# Designing a minibinder for the ribonuclease P protein component

The target is the ribonuclease P protein component from Alphaproteobacteria, or possibly one domain of it: MIQPPPRTTLPTLKKRAEFLAVAKGGRSSRRAFVMQAAASEDGPRIGYTVTKKTGNAVERNRIRRRFRAAVRAAAEQARSDVDYVLVGRRGALSAEFGDLVREIGQCLARAPLSGGDAPRPRHHRKRPAPGHPEQRRGGSDRRSETSSE

The starting design is a helical minibinder of 92 residues: MSEKEKKLILKILKAIAKKYNKKLNKLYDIIPKINKKLKKAIKYFKKKGDKKTAKKLKKLKKKVDKFFDKLIDKVGLKYVEVAKLIEKVKKQ

Backbone model:
Amino acid sequence: MIQPPPRTTLPTLKKRAEFLAVAKGGRSSRRAFVMQAAASEDGPRIGYTVTKKTGNAVERNRIRRRFRAAVRAAAEQARSDVDYVLVGRRGALSAEFGDLVREIGQCLARAPLSGGDAPRPRHHRKRPAPGHPEQRRGGSDRRSETSSE
Amino acid sequence: MSEKEKKLILKILKAIAKKYNKKLNKLYDIIPKINKKLKKAIKYFKKKGDKKTAKKLKKLKKKVDKFFDKLIDKVGLKYVEVAKLIEKVKKQ
Repeated sequence: MIQPPPRTTLPTLKKRAEFLAVAKGGRSSRRAFVMQAAASEDGPRIGYTVTKKTGNAVERNRIRRRFRAAVRAAAEQARSDVDYVLVGRRGALSAEFGDLVREIGQCLARAPLSGGDAPRPRHHRKRPAPGHPEQRRGGSDRRSETSSE
Repeated sequence: MSEKEKKLILKILKAIAKKYNKKLNKLYDIIPKINKKLKKAIKYFKKKGDKKTAKKLKKLKKKVDKFFDKLIDKVGLKYVEVAKLIEKVKKQ
């Protein structure tokens, strides 16, 4: 069997609606990034989000370049029919490149497509007891059954 | 493979990976310096009314960015190849 050439780049997300759709999927948090992932017939595709809170313009561009290079190095691990968004964190400035590639590749291969990380507890601001319907949005099959749209 | 041979091979591969990582860091450090100089040159020619030269420099800046992106990709892939070899040798 002839081996296909290795994938060196993933198509990118272009539209805000595509980014919003992936944000509703699953997420996996690391020191350098948050990986969002969702099922998509147009996948694999990837978007990059590095907000102004993360750093100045030079720092944000450095993060984006590091992410692009790491994704290209890990692109073969991307799943068919999945869209991804890498959300930058300041840890991406100092992370070893090999660690970025390894962690991004793990998330491309295995990040959940719904739920994932538990909702972040707010320090010192306590919410009422869990069990409220909105708090159960992560990963429940019953939620998908009741969401007819 | 003997434990001594395994240790030597790993030491060499880790040194090669370290060299590739240093190359990546140098590229990340120089790109904003080059872009800053090109931005200053573009601004200078725009202020002098030389829109043709400013436009050519904008095109050059895009080509330079693309060149560095490709170079970062090449060095990054070589790093990953060496990292895969390190893992393979560790399993021996």

The site on the target is mostly helical. It combines an arginine-rich stretch (Arg62, Arg65, Arg66 and Arg72) with the nonpolar Val58, Ala69, Ala73, Phe97, Gly98 and Val101, while loops supply Arg7 and Glu96. Arginine offers a partner both a charged tip for salt bridges and hydrogen bonds and a long stem to pack against.

All structures and binding effects here are computed, and only experiments could confirm them. Each variant is built on the best design so far, called the current lead, and compared with it. Substitutions always refer to the binder.

1. What happens with N21R+V80E? In the starting design, Asn21 on the first helix hydrogen-bonds to the target's Glu96, and Val80 on the second packs against its Val101. The calculation disfavors this variant, and the starting design remains the lead. No reliable bound arrangement emerges, so the new contacts are unknown. A charged glutamate may be a poor neighbor for the nonpolar Val101, but the arginine could also be responsible.

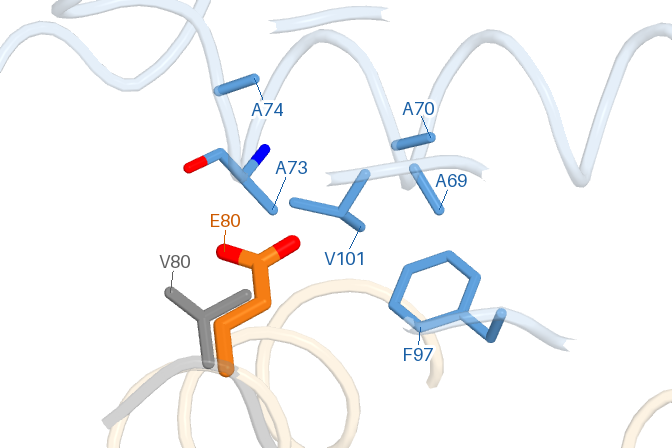
V80E, laid onto the earlier design's pose, with target Ala69, Ala73, Phe97 and Val101; in close-ups the old side chain is gray, the new one orange and the target's residues blue. These views use one predicted model apiece and draw its polar contacts as dashes; the description keeps to bonds found in a majority of the models.

2. How does L24W+I31L fare? Both positions lie on the first helix, where Leu24 rests against the target's Phe97 and Ile31 against its Arg65. The modelled interaction gets weaker, and the pair is dropped. The binder cannot be placed with confidence. Both substitutions keep a hydrophobic side chain, so size or shape is the likelier problem: tryptophan is much bulkier than leucine, and leucine branches differently from isoleucine.

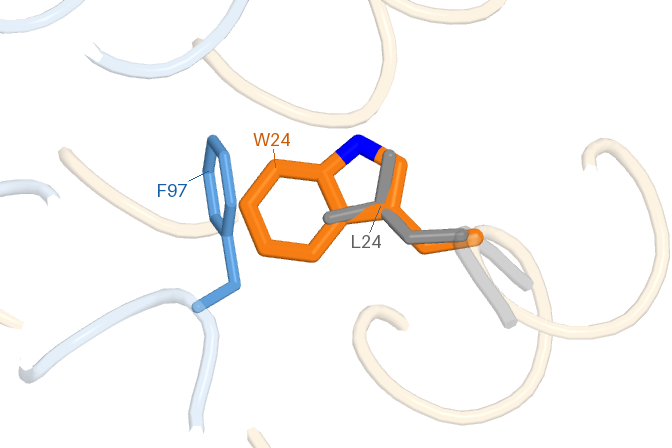
L24W, laid onto the earlier design's pose, with target Phe97.

3. What about Y28N+V80D? The binder's Tyr28 lies against the target's Arg62 and Arg66, and Val80 contacts its Val101. The predicted effect is negative, so the lead is unchanged. The calculation finds no trustworthy pose. Asparagine lacks the broad ring that can lie along an arginine, and aspartate brings charge to a nonpolar contact. Either loss of packing could account for the result.

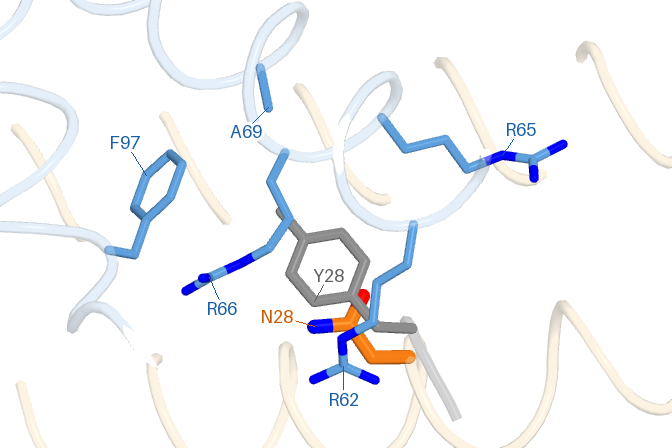
Y28N, laid onto the earlier design's pose, with target Arg62, Arg65, Arg66, Ala69 and Phe97.

4. What does D29E+L77M do? Asp29 on the first helix forms a salt bridge with the target's Arg62, and Leu77 on the second packs against its Ala73. This variant is disfavored by the calculation and set aside. Its placement on the target is uncertain, leaving no contacts to explain why. Charge and hydrophobicity are preserved, but both new side chains are longer and more flexible, which may spoil the fit at one position or both.

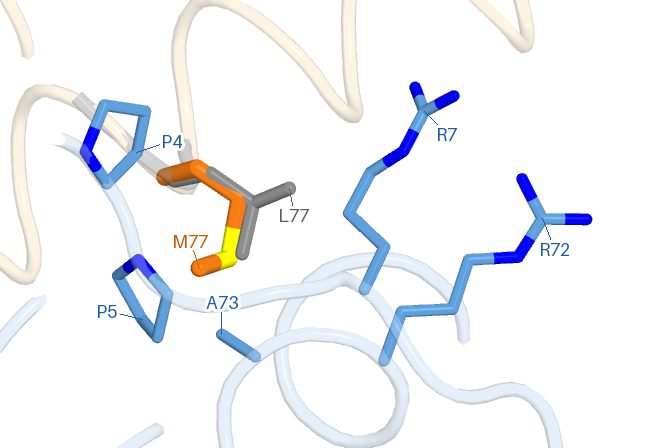
L77M with target Pro4, Pro5, Arg7, Arg72 and Ala73.

5. What follows from D73I? Asp73, on the binder's second helix, both packs against the target's Arg72 and forms a salt bridge with it. The modelled interaction gets stronger, and D73I is carried forward in a new lead. Ile73 packs against the target's Ala69 as well as Arg72, and elsewhere the binder's Tyr79 gains a hydrogen bond to target Glu96. A well-fitting nonpolar side chain seems to be worth more here than the salt bridge, perhaps because exposed charge pairs must compete with water.

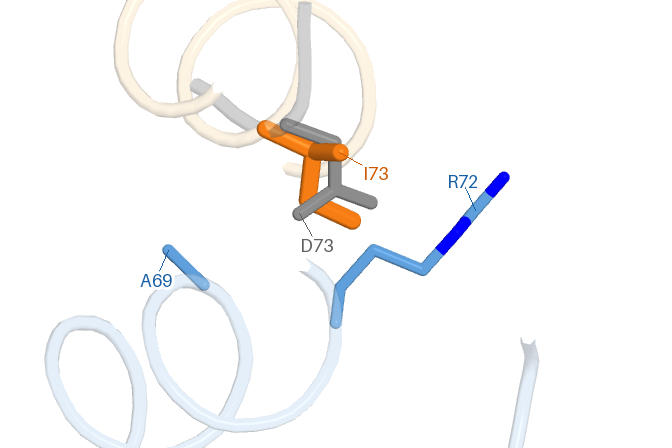
D73I with target Ala69 and Arg72.

6. How does the lead respond to N21L? In its current pose, Asn21 only grazes the target's Phe97. The predicted effect is strongly negative, and Asn21 stays. No dependable complex is found. Leucine might seem a natural partner for phenylalanine, and the faint original contact does not explain so large a loss. Asparagine's particular shape and polarity may help this part of the helix settle near the target's Glu96.

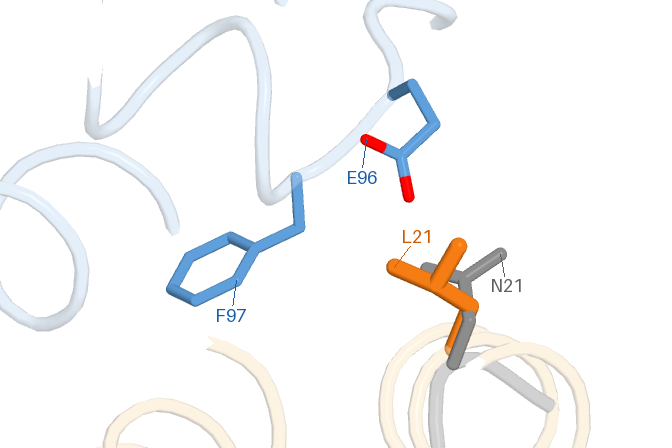
N21L, laid onto the earlier design's pose, with target Glu96 and Phe97.

7. What comes of A83Q? Ala83, on the binder's second helix, has no consistent contact with the target. The calculation favors the variant, which becomes the current lead. Gln83 reaches just far enough to brush the target's Glu96. A longer polar side chain plausibly suits this edge of the interface, although so light a touch hardly explains the gain.

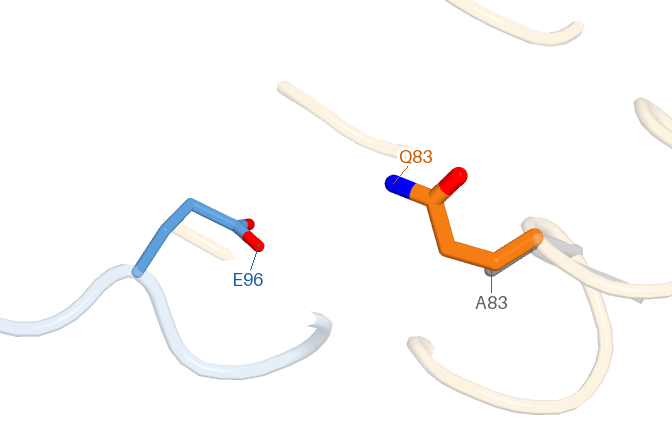
A83Q with target Glu96, the old binder laid onto the new pose.

8. How does G76A+K84R compare? On the second helix, Gly76 makes only glancing contact with the target's Phe97, and Lys84 has no lasting partner on the target. The predicted effect is positive, and both substitutions join the lead. Ala76 now packs against Phe97, while Arg84 sits close to the like-charged Arg7 of the target. Alanine adds a methyl group and generally stabilizes helices better than glycine, making it the more obvious explanation. Neither substitution is tested alone, however, so the credit cannot be assigned.

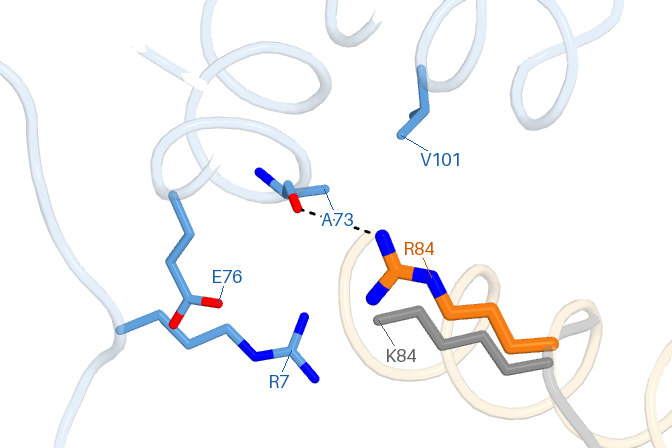
K84R with target Arg7, Ala73, Glu76 and Val101.

9. What is the effect of K14R+I73L? The binder's Lys14, on the first helix, makes no regular contact with the target, while Ile73 packs against target Ala69 and Arg72. The modelled interaction weakens, and the lead stays as it is. Arg14 still has no steady partner, and Leu73 touches the same residues as isoleucine did. These contacts do not explain the decline, though a subtler difference in packing might.

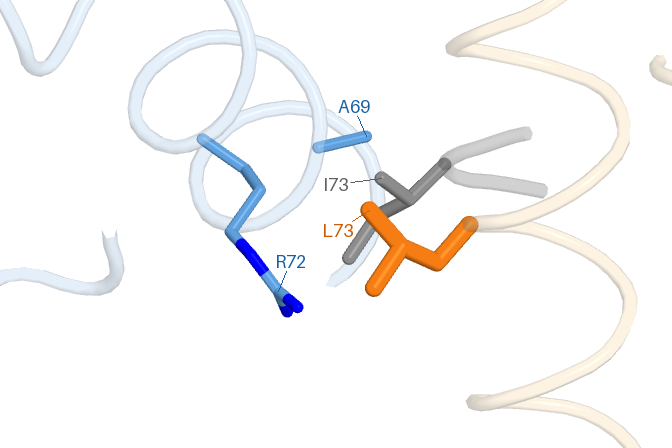
I73L with target Ala69 and Arg72.

10. What happens with Y28D? In the current lead, Tyr28 packs against the target's Arg62, Arg65 and Arg66. The calculation strongly disfavors the substitution, so tyrosine is retained. The variant has no convincing bound pose, even though its new charge complements the arginines. Together with the earlier variant containing Y28N, this suggests that the position needs a broad aromatic surface that a short polar side chain cannot supply.

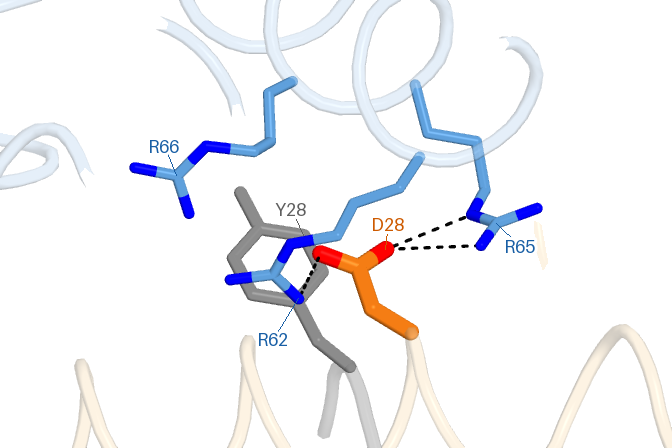
Y28D with target Arg62, Arg65 and Arg66.

11. Does K74S make a difference? Lys74 is on the binder's second helix and has no persistent contact with the target. The predicted effect is about neutral, and the lead keeps its lysine. Ser74 does not engage the target either. The position appears to contribute little to the interface, even though it directly follows Ile73.

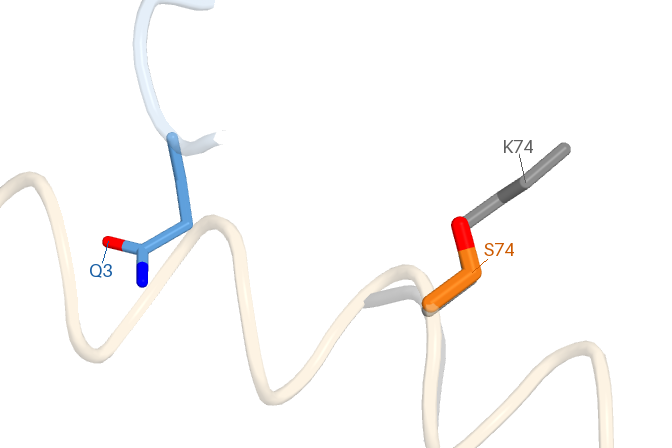
K74S with target Gln3.

12. How does I31W turn out? The binder's Ile31 sits against the target's Arg65. The modelled interaction becomes much weaker, and the variant is discarded. Its position on the target cannot be established reliably. Tryptophan often stacks well on arginine, but its large, rigid rings may not fit this space. Since the variant containing I31L also lost ground, the compact shape of isoleucine may matter.

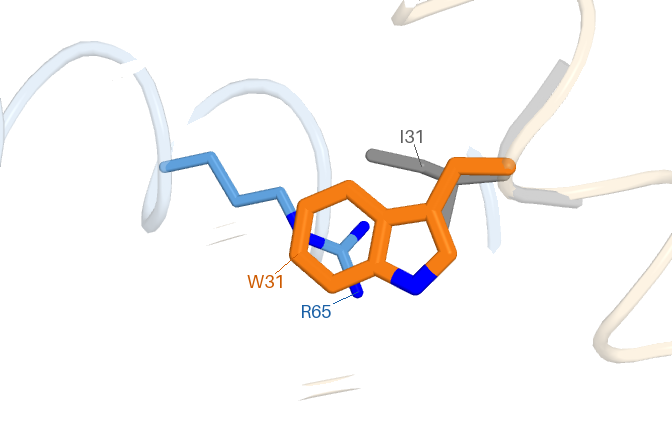
I31W, laid onto the earlier design's pose, with target Arg65.

13. What does I73L do on its own? The lead's Ile73 contacts the target's Ala69 and Arg72. The predicted effect is negative, so isoleucine remains. Leu73 still packs against Arg72 but no longer against Ala69, and the binder's Asp65 loses its salt bridge to target Arg65. Leucine is therefore enough to cause a decline without K14R. The two side chains are isomers, so the likely difference is shape: isoleucine branches nearer the backbone and may seat the helix better.

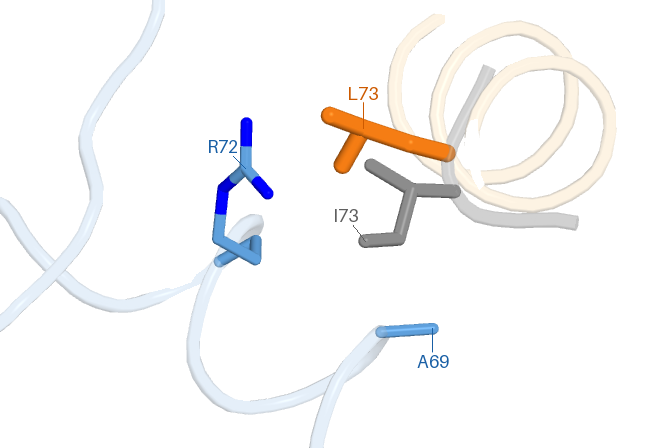
I73L with target Ala69 and Arg72.

14. What about I72S? The binder's Ile72, on the second helix, only lightly touches the target's Arg65 and Ala69. This variant is heavily disfavored by the calculation and is not kept. Ser72 makes no stable contact with the target. The salt bridge from binder Asp65 to target Arg65 disappears, and binder Asp69 ends up near the like-charged Glu149 of the target. These wider changes suggest that isoleucine supports the binder's own packing and holds its interface residues in place.

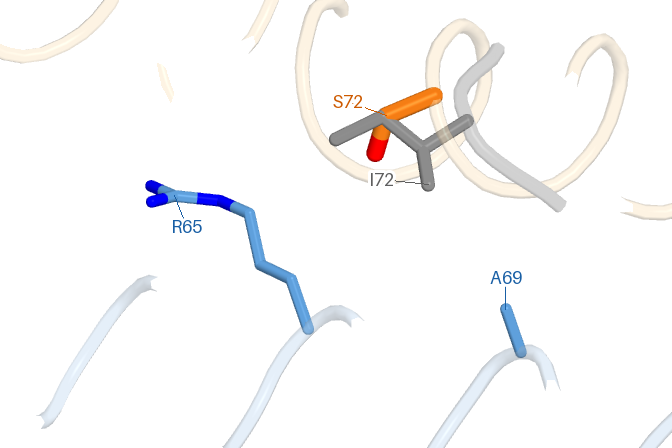
I72S with target Arg65 and Ala69.

15. How does K14R+D65N fare? The binder's Lys14 has no steady partner on the target, and Asp65, on the second helix, forms a salt bridge with target Arg65. The modelled interaction gets stronger, and both substitutions enter the lead. Asn65 hydrogen-bonds to the same arginine, while Arg14 stays out of regular contact. A neutral amide may preserve the polar link at a lower cost in shedding water. Arg14 could also contribute indirectly, since neither substitution is tested alone.

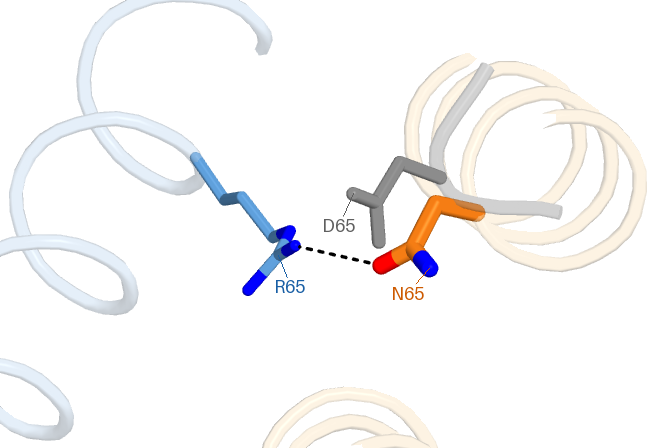
D65N with target Arg65.

16. What results from N21S+L24A? In the current lead, Asn21 and Leu24 each just skim the target's Phe97. The predicted effect is large and negative, leaving the lead unchanged. Ser21 hydrogen-bonds to target Glu96, but Ala24 has no lasting contact. Farther away, binder Tyr28 loses its packing on target Arg62, and binder Leu77 loses target Arg72 and Ala73. Shrinking these side chains probably lets the binder shift, at a cost that the new hydrogen bond does not repay.

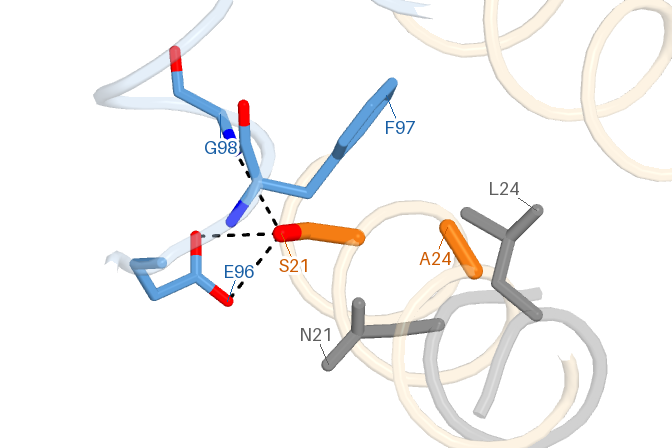
N21S+L24A with target Glu96, Phe97 and Gly98.

The best design overall comes from variant 15 and carries K14R+D65N+D73I+G76A+A83Q+K84R. The calculation favors it by a wide margin over the start and places its interface with confidence. Its sequence is: MSEKEKKLILKILRAIAKKYNKKLNKLYDIIPKINKKLKKAIKYFKKKGDKKTAKKLKKLKKKVNKFFDKLIIKVALKYVEVQRLIEKVKKQ

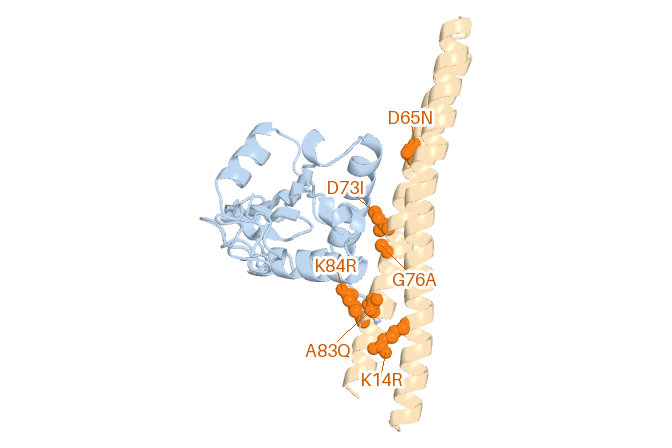
The whole final complex, with the target pale blue, the binder pale orange and the side chains that differ from the start as orange spheres.

For this target, the predictions favor a binder that meets the arginines with packing as well as polar contacts. On the binder's first helix, the aromatic Tyr28 lies against target Arg62, Arg65 and Arg66, the compact Ile31 against Arg65, and Pro32 against Val58. Short polar side chains address the charged tips: binder Asp29 pairs with target Arg62, and binder Asp69 and the neutral Asn65 engage target Arg65.

Along the second helix, the predictions favor nonpolar side chains of the appropriate shape. The binder's Ile73 packs on target Arg72, the small Ala76 on Phe97, Leu77 on Arg7, Arg72 and Ala73, and Val80 on Ala73 and Val101. Binder Tyr79 covers target Phe97 and Gly98 while hydrogen-bonding to Glu96, and in the final model binder Arg84 hydrogen-bonds to the backbone of target Ala73.

The calculations argue against aspartate at binder position 28, tryptophan at 31, leucine at 21 or 73, and serine at 72. Acidic residues at 80 and size changes at 24 also look unpromising, though they appear only in paired substitutions. Above all, the predictions favor preserving close packing, even where trading it for an opposite charge looks attractive.